The target is an Hpt domain-containing protein from Vibrio.

Target sequence: MSNTEFPILDQNVVDQVVSDTGIEILPLLIDSYLDESKIRLGNIAQAVESKDGETLEFEVHTLGSTSLAIGVEALGRLSRQIEHLCLEGKHDEAFALYPQVSELAERSHSALQTLKQGL

Starting nanobody, numbered sequentially along the chain: QVQLVESGGGLVQAGGSLRLSCAASRRTSSILSMAWFRQAPGKEREFVAKIMFLASITTYGDSVKGRFTISRDKGKNTVYLQMDSLKPEDTAVYYCAAADKLILSVSPESLDYWGQGTQVTVSS

Folding the sequences together gives this model.
């Protein structure tokens, strides 16, 4: 637990996405991210339950990359941390972080819904 | 370093179809957009198709719209270019390109990584 946690949403990244794609595309990007991340999170939960480090590594890599790209910073960074543990063969440590992933994902999804509603 | 490997090129008769594939290596960095460009001998490189991975937003060059379809494999950093109703004018080296950002630009300067290309030849 760290007070140096990354923000749930990095507004600078969100602003850059809008600059690159247009404000009218942002709701579509948010909806697509919500759908995609729910699939990744389901696969992550299953990988943790079955102690499948290889699948976990793949899924957190994907979740991390898409999260950071749209400005879902804290979840993206946690996903990177888990990925690094998997790459180092520290699978039990990676599995132990899953409750934090689940909780942070809920907060991240709520923040994105709020952002979308204010457009 | 990202590596892009094209496959599926070859010789086909006019009116035929061909499917190109491009696979990107998995690394800690991620590919978020992929595109196809083509270049015929003596001509400028031409935009063919682009897909933004997150929302699956596709863009096509005017000369191929309605005939070509770009798609991706959701489980992998792989894209496909389905080319239908091929014409001799489609003869070119086809290049796969990629970027690690979400952008709609079809400019070649917006792509960070390029493959070595695959030859497509359409005979009449």
């Amino acid at each position: 637990m760290s007070n140096t946690e990354f923000p749930i949403l990095d507004q600078n990244v969100v602003d850059q996405v809008v600059s690159d794609t247009g404000i009218e595309i942002l709701p579509l990007l948010i909806d697509s991210y919500l759908d995609e991340s729910k699939i990744r999170l389901g696969n992550i939960a299953q990988a943790v339950e079955s102690k499948d480090g290889e699948t976990l590594e793949f899924e957190v890599h994907t979740l991390g990359s898409t999260s950071l790209a749209i400005g879902v910073e804290a979840l993206g960074r946690l996903s990177r941390q888990i990925e690094h543990l998997c790459l180092e063969g520290k699978h039990d440590e990676a599995f132990a972080l899953y409750p934090q992933v689940s909780e942070l994902a809920e907060r991240s999804h709520s923040a994105l819904q709020t952002l979308k509603q204010g457009l | 370093q990202v590596q892009l490997v094209e496959s599926g090129g070859g010789l086909v008769q006019a009116g035929g179809s061909l499917r190109l594939s491009c696979a990107a290596s998995r690394r800690t960095s991620s590919i978020l957009s992929m595109a196809w460009f083509r270049q015929a001998p003596g001509k400028e490189r031409e935009f063919v198709a682009k897909i933004m991975f997150l929302a699956s937003i596709t863009t096509y060059g005017d000369s191929v719209k309605g005939r070509f379809t770009i798609s991706r494999d959701k489980g992998k950093n792989t894209v496909y270019l389905q080319m239908d109703s091929l014409k001799p004018e489609d003869t070119a080296v086809y290049y796969c390109a990629a970027a690690d950002k979400l952008i709609l630009s079809v400019s070649p300067e917006s792509l960070d990584y390029w493959g070595q290309g695959t030859q497509v030849t359409v005979s009449s």

Every gain, loss or lack of change described here is a computational estimate, as is every structure, and none has been measured.

The first design changes R to V at position 27 in the binder's CDR1 and A to W at position 55 in CDR2. R27 has no consistent partner, while A55 rests against target L28. The pair is predicted to be very harmful, and the starting sequence remains the working design. No reliable bound arrangement emerges. Tryptophan may be too bulky for the space alanine occupies, though this design cannot separate the two mutations.

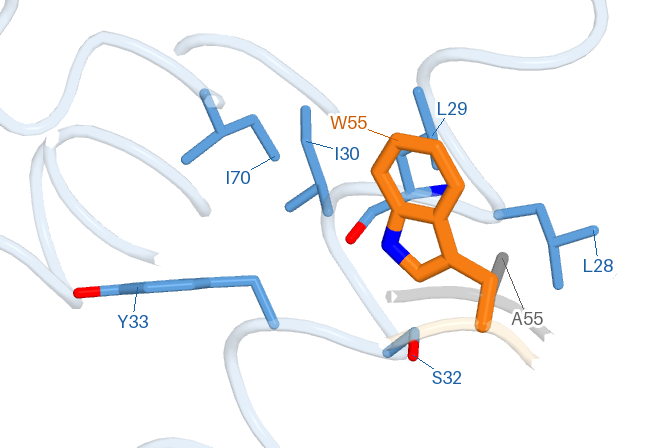
A to W at position 55, overlaid on the earlier pose near target L28, S32 and Y33, with the old side chain gray, the new one orange and target residues blue. The close-ups each come from a single predicted structure, whose polar contacts are dashed; some don't hold up in repeat predictions, and the text doesn't count them.

Next comes L to Q at position 102 in CDR3, where the leucine lies against target A69. This is predicted to be severely harmful and is dropped. The binder can no longer be placed with confidence, plausibly because a polar amide is a poor substitute for leucine against a nonpolar patch.

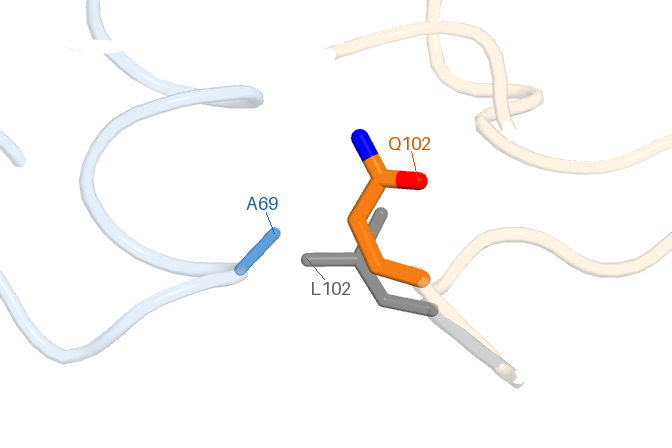
L to Q at position 102, beside target A69.

The third design combines T to Y at position 28 in CDR1 with D to N at position 100 in CDR3. Neither original residue keeps a contact with the target. Together the mutations are predicted to be helpful, and both enter the working design. The new residues find no regular partners either, and binder L54 loses its backbone hydrogen bond to target S32, so the contacts do not explain the gain.

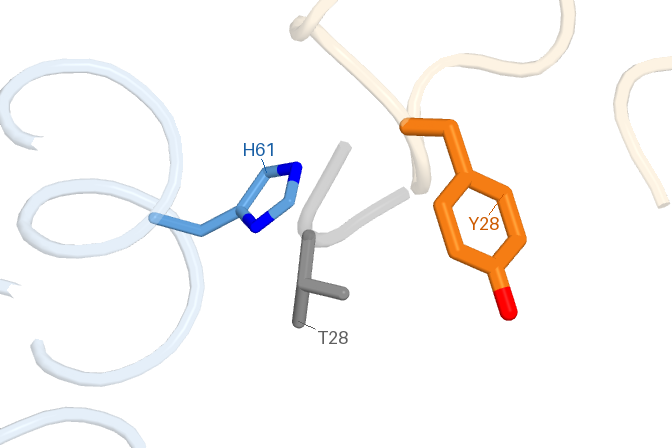
T to Y at position 28 near target H61, with the old binder overlaid on the new pose.

In CDR2, M to S at position 52 replaces a side chain that leans on target T21. The mutation is predicted to be harmful, so methionine stays. Serine makes no lasting contact, and binder A55 and I57 come away from target L28 and I25, respectively. The longer, nonpolar side chain probably helps seat the whole loop.

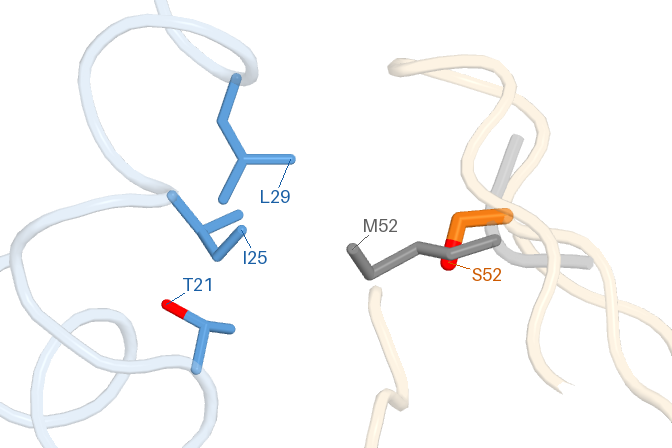
M to S at position 52, with target T21, I25 and L29.

I to S at position 103 alters a CDR3 residue that sits against target D20. Here the prediction is that the mutation is helpful, and it joins the working design. Serine only grazes target D20 and T21. With no new bond to point to, my guess is that a small polar group is easier to accommodate beside a carboxylate than a greasy, branched one.

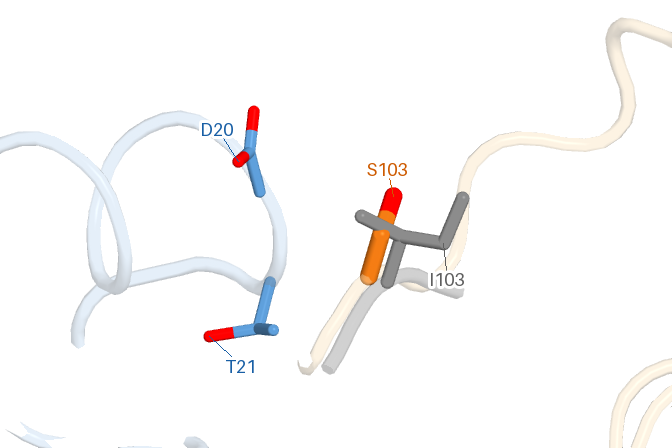
I to S at position 103, with target D20 and T21.

The next mutation is L to Y at position 54, whose leucine nestles among target L29, S32 and Y33. It is predicted to be strongly harmful and is discarded. Tyrosine makes a backbone hydrogen bond to target S32 and lies against S32, E36 and T66, but leaves L29 and Y33. The ring seems unable to fit the hydrophobic spot that leucine fills, and its more polar surroundings apparently do not compensate.

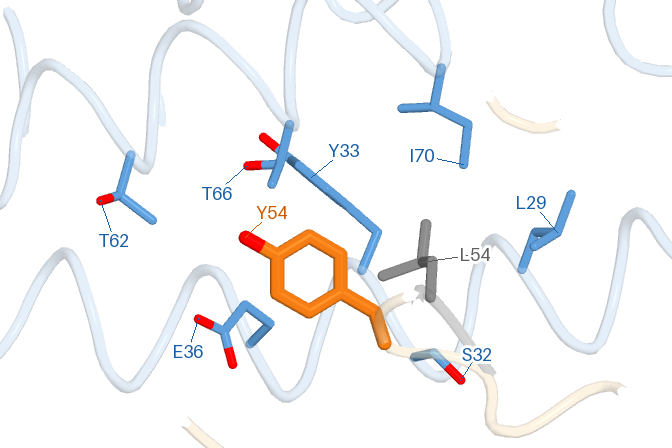
L to Y at position 54, among target L29, S32, Y33, E36 and T66.

Another design pairs M to F at position 52 with L to Y at position 54. In the working design, M52 touches target T21 and L29, and L54 touches target L29, S32 and Y33. The combination is predicted to be very harmful, and neither mutation is kept. There is no trustworthy pose to inspect. Tyrosine could account for the loss by itself, so we learn only that phenylalanine does not rescue it.

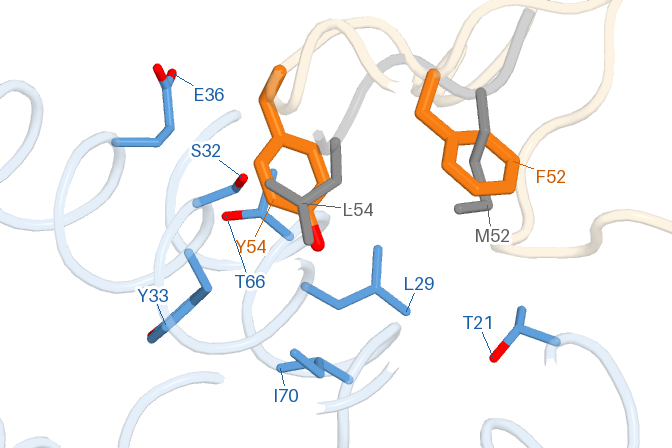
M to F at position 52 and L to Y at position 54, with target T21, L29, S32 and Y33.

Back in CDR1, L to Q at position 32 changes a residue that just brushes target S65, T66 and A69. This single mutation is predicted to be very helpful and is carried forward. Glutamine settles against target A69, while binder Y28 gains contact with target E57 and binder L102 with target I70. An amide probably suits the neighbouring serine and threonine hydroxyls better than leucine does, letting both CDR1 and CDR3 sit more snugly.

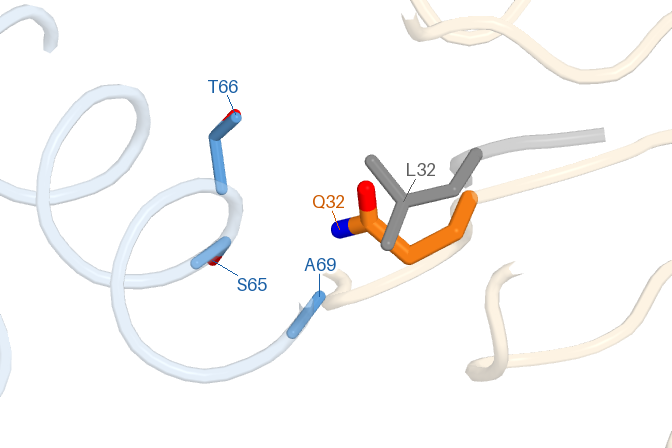
L to Q at position 32, with target S65, T66 and A69.

The ninth design makes S to D at position 30 and M to L at position 52. Binder S30 hydrogen bonds to target S65 and R80, and M52 still rests on target T21 and L29. Predicted to be helpful as a pair, both mutations pass into the working design. Aspartate keeps the bond to S65 and forms a salt bridge with R80, whereas leucine only skims T21 and L29. Binder A55 also gains a backbone hydrogen bond to target S32, and binder S103 closes against target D20. The charge pairing is an attractive explanation, but neither mutation is tested alone.

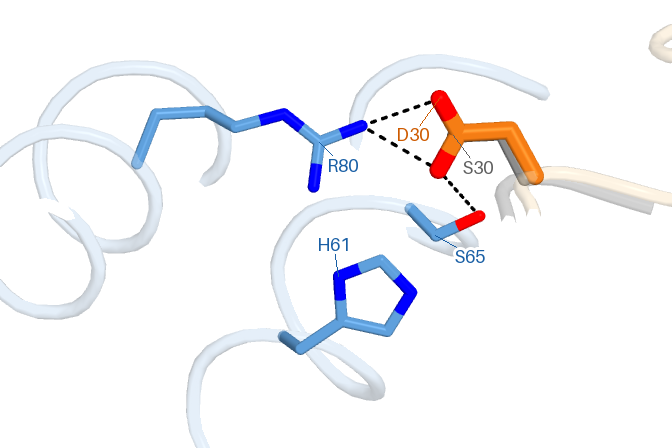
S to D at position 30, with target H61, S65 and R80.

R to V at position 27 is now tried by itself, with the arginine at this stage lying against target F58. The swap is predicted to be harmless but no improvement, so arginine stays. Valine touches F58 as well, suggesting that this contact needs some aliphatic surface and no charge. That casts suspicion on tryptophan 55 in the first design, although the surrounding sequence has changed since.

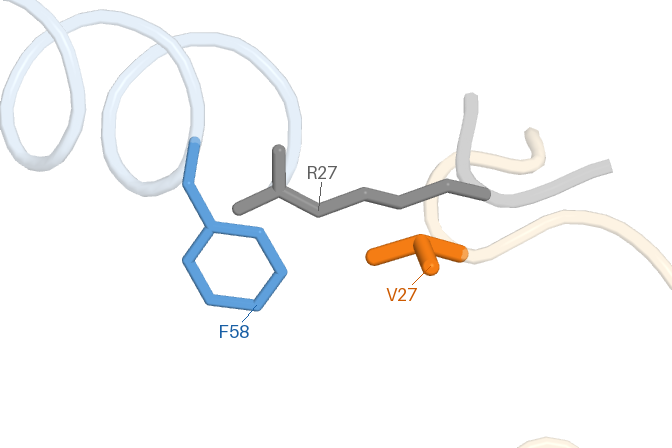
R to V at position 27, beside target F58.

Y to T at position 28 restores the starting residue. The tyrosine by now hydrogen bonds to target E57 and lies across E57, F58 and H61. Reverting it is predicted to be essentially neutral, and the working design keeps tyrosine. Threonine holds on to F58 and H61 and makes a backbone hydrogen bond to H61, which may offset the loss of E57.

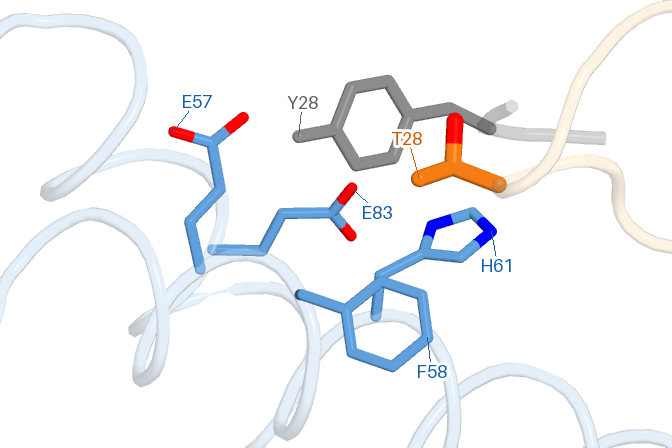
Y to T at position 28, with target E57, F58 and H61.

The following design combines D to N at position 30 with L to V at position 54. Binder D30 bonds to target S65 and pairs with R80, while L54 is now surrounded by target L29, S32, Y33, T66 and I70. The result is predicted to be harmful, and neither mutation is adopted. Asparagine hydrogen bonds to S65 and R80 without the salt bridge, and valine reaches only L29. Either the missing charge or the shorter side chain could be responsible.

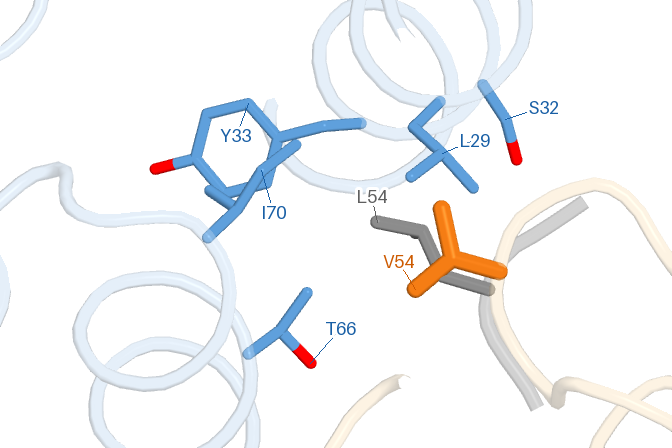
L to V at position 54, with target L29, S32, Y33, T66 and I70.

In CDR3, L to S at position 102 comes together with L to F at position 104. L102 covers target A69 and I70; L104 touches target T21 and shares a backbone-to-backbone hydrogen bond with target D20. These mutations are predicted to be highly harmful and are left behind. Phenylalanine preserves the contacts at 104, but serine loses A69 and I70 and has only glancing contact with D20 and T21. Lost hydrophobic packing at 102 is the likelier cause, consistent with the earlier glutamine, though a cost from phenylalanine is not excluded.

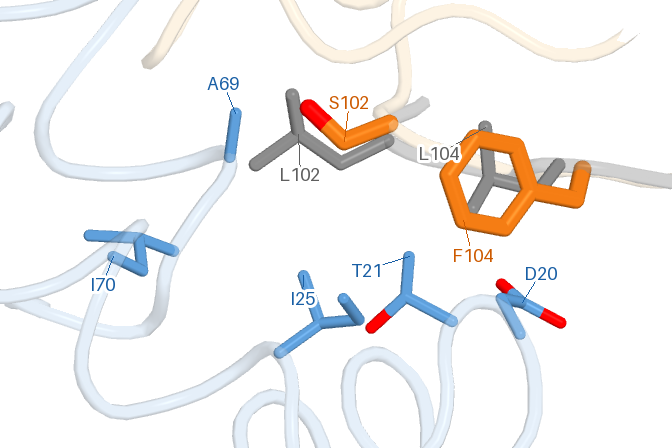
L to S at position 102 and L to F at position 104, with target D20, T21, A69 and I70.

Y to L at position 28 removes the ring that spans target E57, F58 and H61, along with the hydrogen bond to E57. The mutation is predicted to be harmless, with no gain to displace the working design. Leucine still contacts F58 and H61. Since tyrosine, threonine and leucine fare alike at this stage, reaching E57 appears optional.

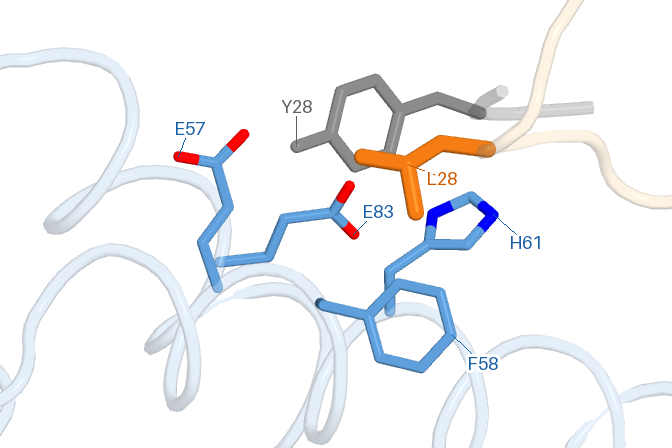
Y to L at position 28, with target E57, F58 and H61.

D to N at position 30 is then paired with L to I at position 102. The aspartate engages target S65 and R80, and the leucine sits on target A69 and I70. Overall this is predicted to be neutral, leaving the working design unchanged. Asparagine again hydrogen bonds to S65 and R80, and isoleucine retains A69 and I70 while adding target L29. Unless the mutations offset each other, the salt bridge is dispensable, which points to valine 54 as the main liability in the earlier design containing asparagine 30.

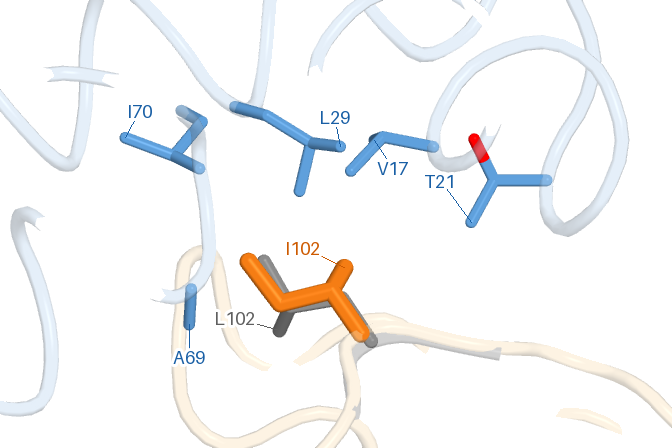
L to I at position 102, with target L29, A69 and I70.

The best design overall is therefore the ninth, predicted to be far better than the start and modelled with a confident interface. It carries T to Y at position 28, S to D at position 30, L to Q at position 32, M to L at position 52, D to N at position 100 and I to S at position 103.

Final sequence: QVQLVESGGGLVQAGGSLRLSCAASRRYSDIQSMAWFRQAPGKEREFVAKILFLASITTYGDSVKGRFTISRDKGKNTVYLQMDSLKPEDTAVYYCAAANKLSLSVSPESLDYWGQGTQVTVSS

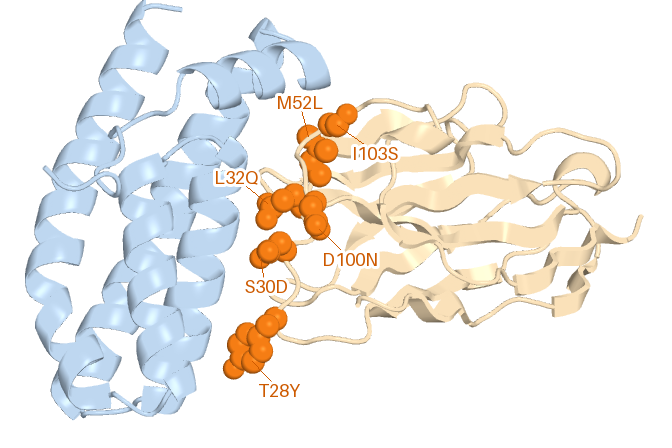
The final complex, with the target pale blue, the binder pale orange and side chains that differ from the start as orange spheres.

Against this helical surface, the predictions favor aliphatic anchors at binder positions 54 and 102. Position 54 does best with leucine, which fits among target L29, S32, Y33, T66 and I70. Position 102 needs a hydrophobic side chain, leucine or apparently isoleucine, over target A69 and I70. Around these anchors, binder I57 meets target L28, binder L104 meets target T21, and the backbones of binder A55 and L104 hydrogen bond to target S32 and D20, respectively.

Where the target is polar, the predictions favor polar partners. Glutamine at 32, the clearest gain from a single mutation, ends up hydrogen bonded to target S65 while resting on A69. Aspartate or probably asparagine at 30 suits target S65 and R80, and serine is preferred to isoleucine at 103 beside target D20. Binder positions 27 and 28, near target F58, tolerate varied side chains. The changes to avoid, on these predictions, are a polar residue at 102, tyrosine at 54 and serine at 52, and with less certainty valine at 54 and tryptophan at 55.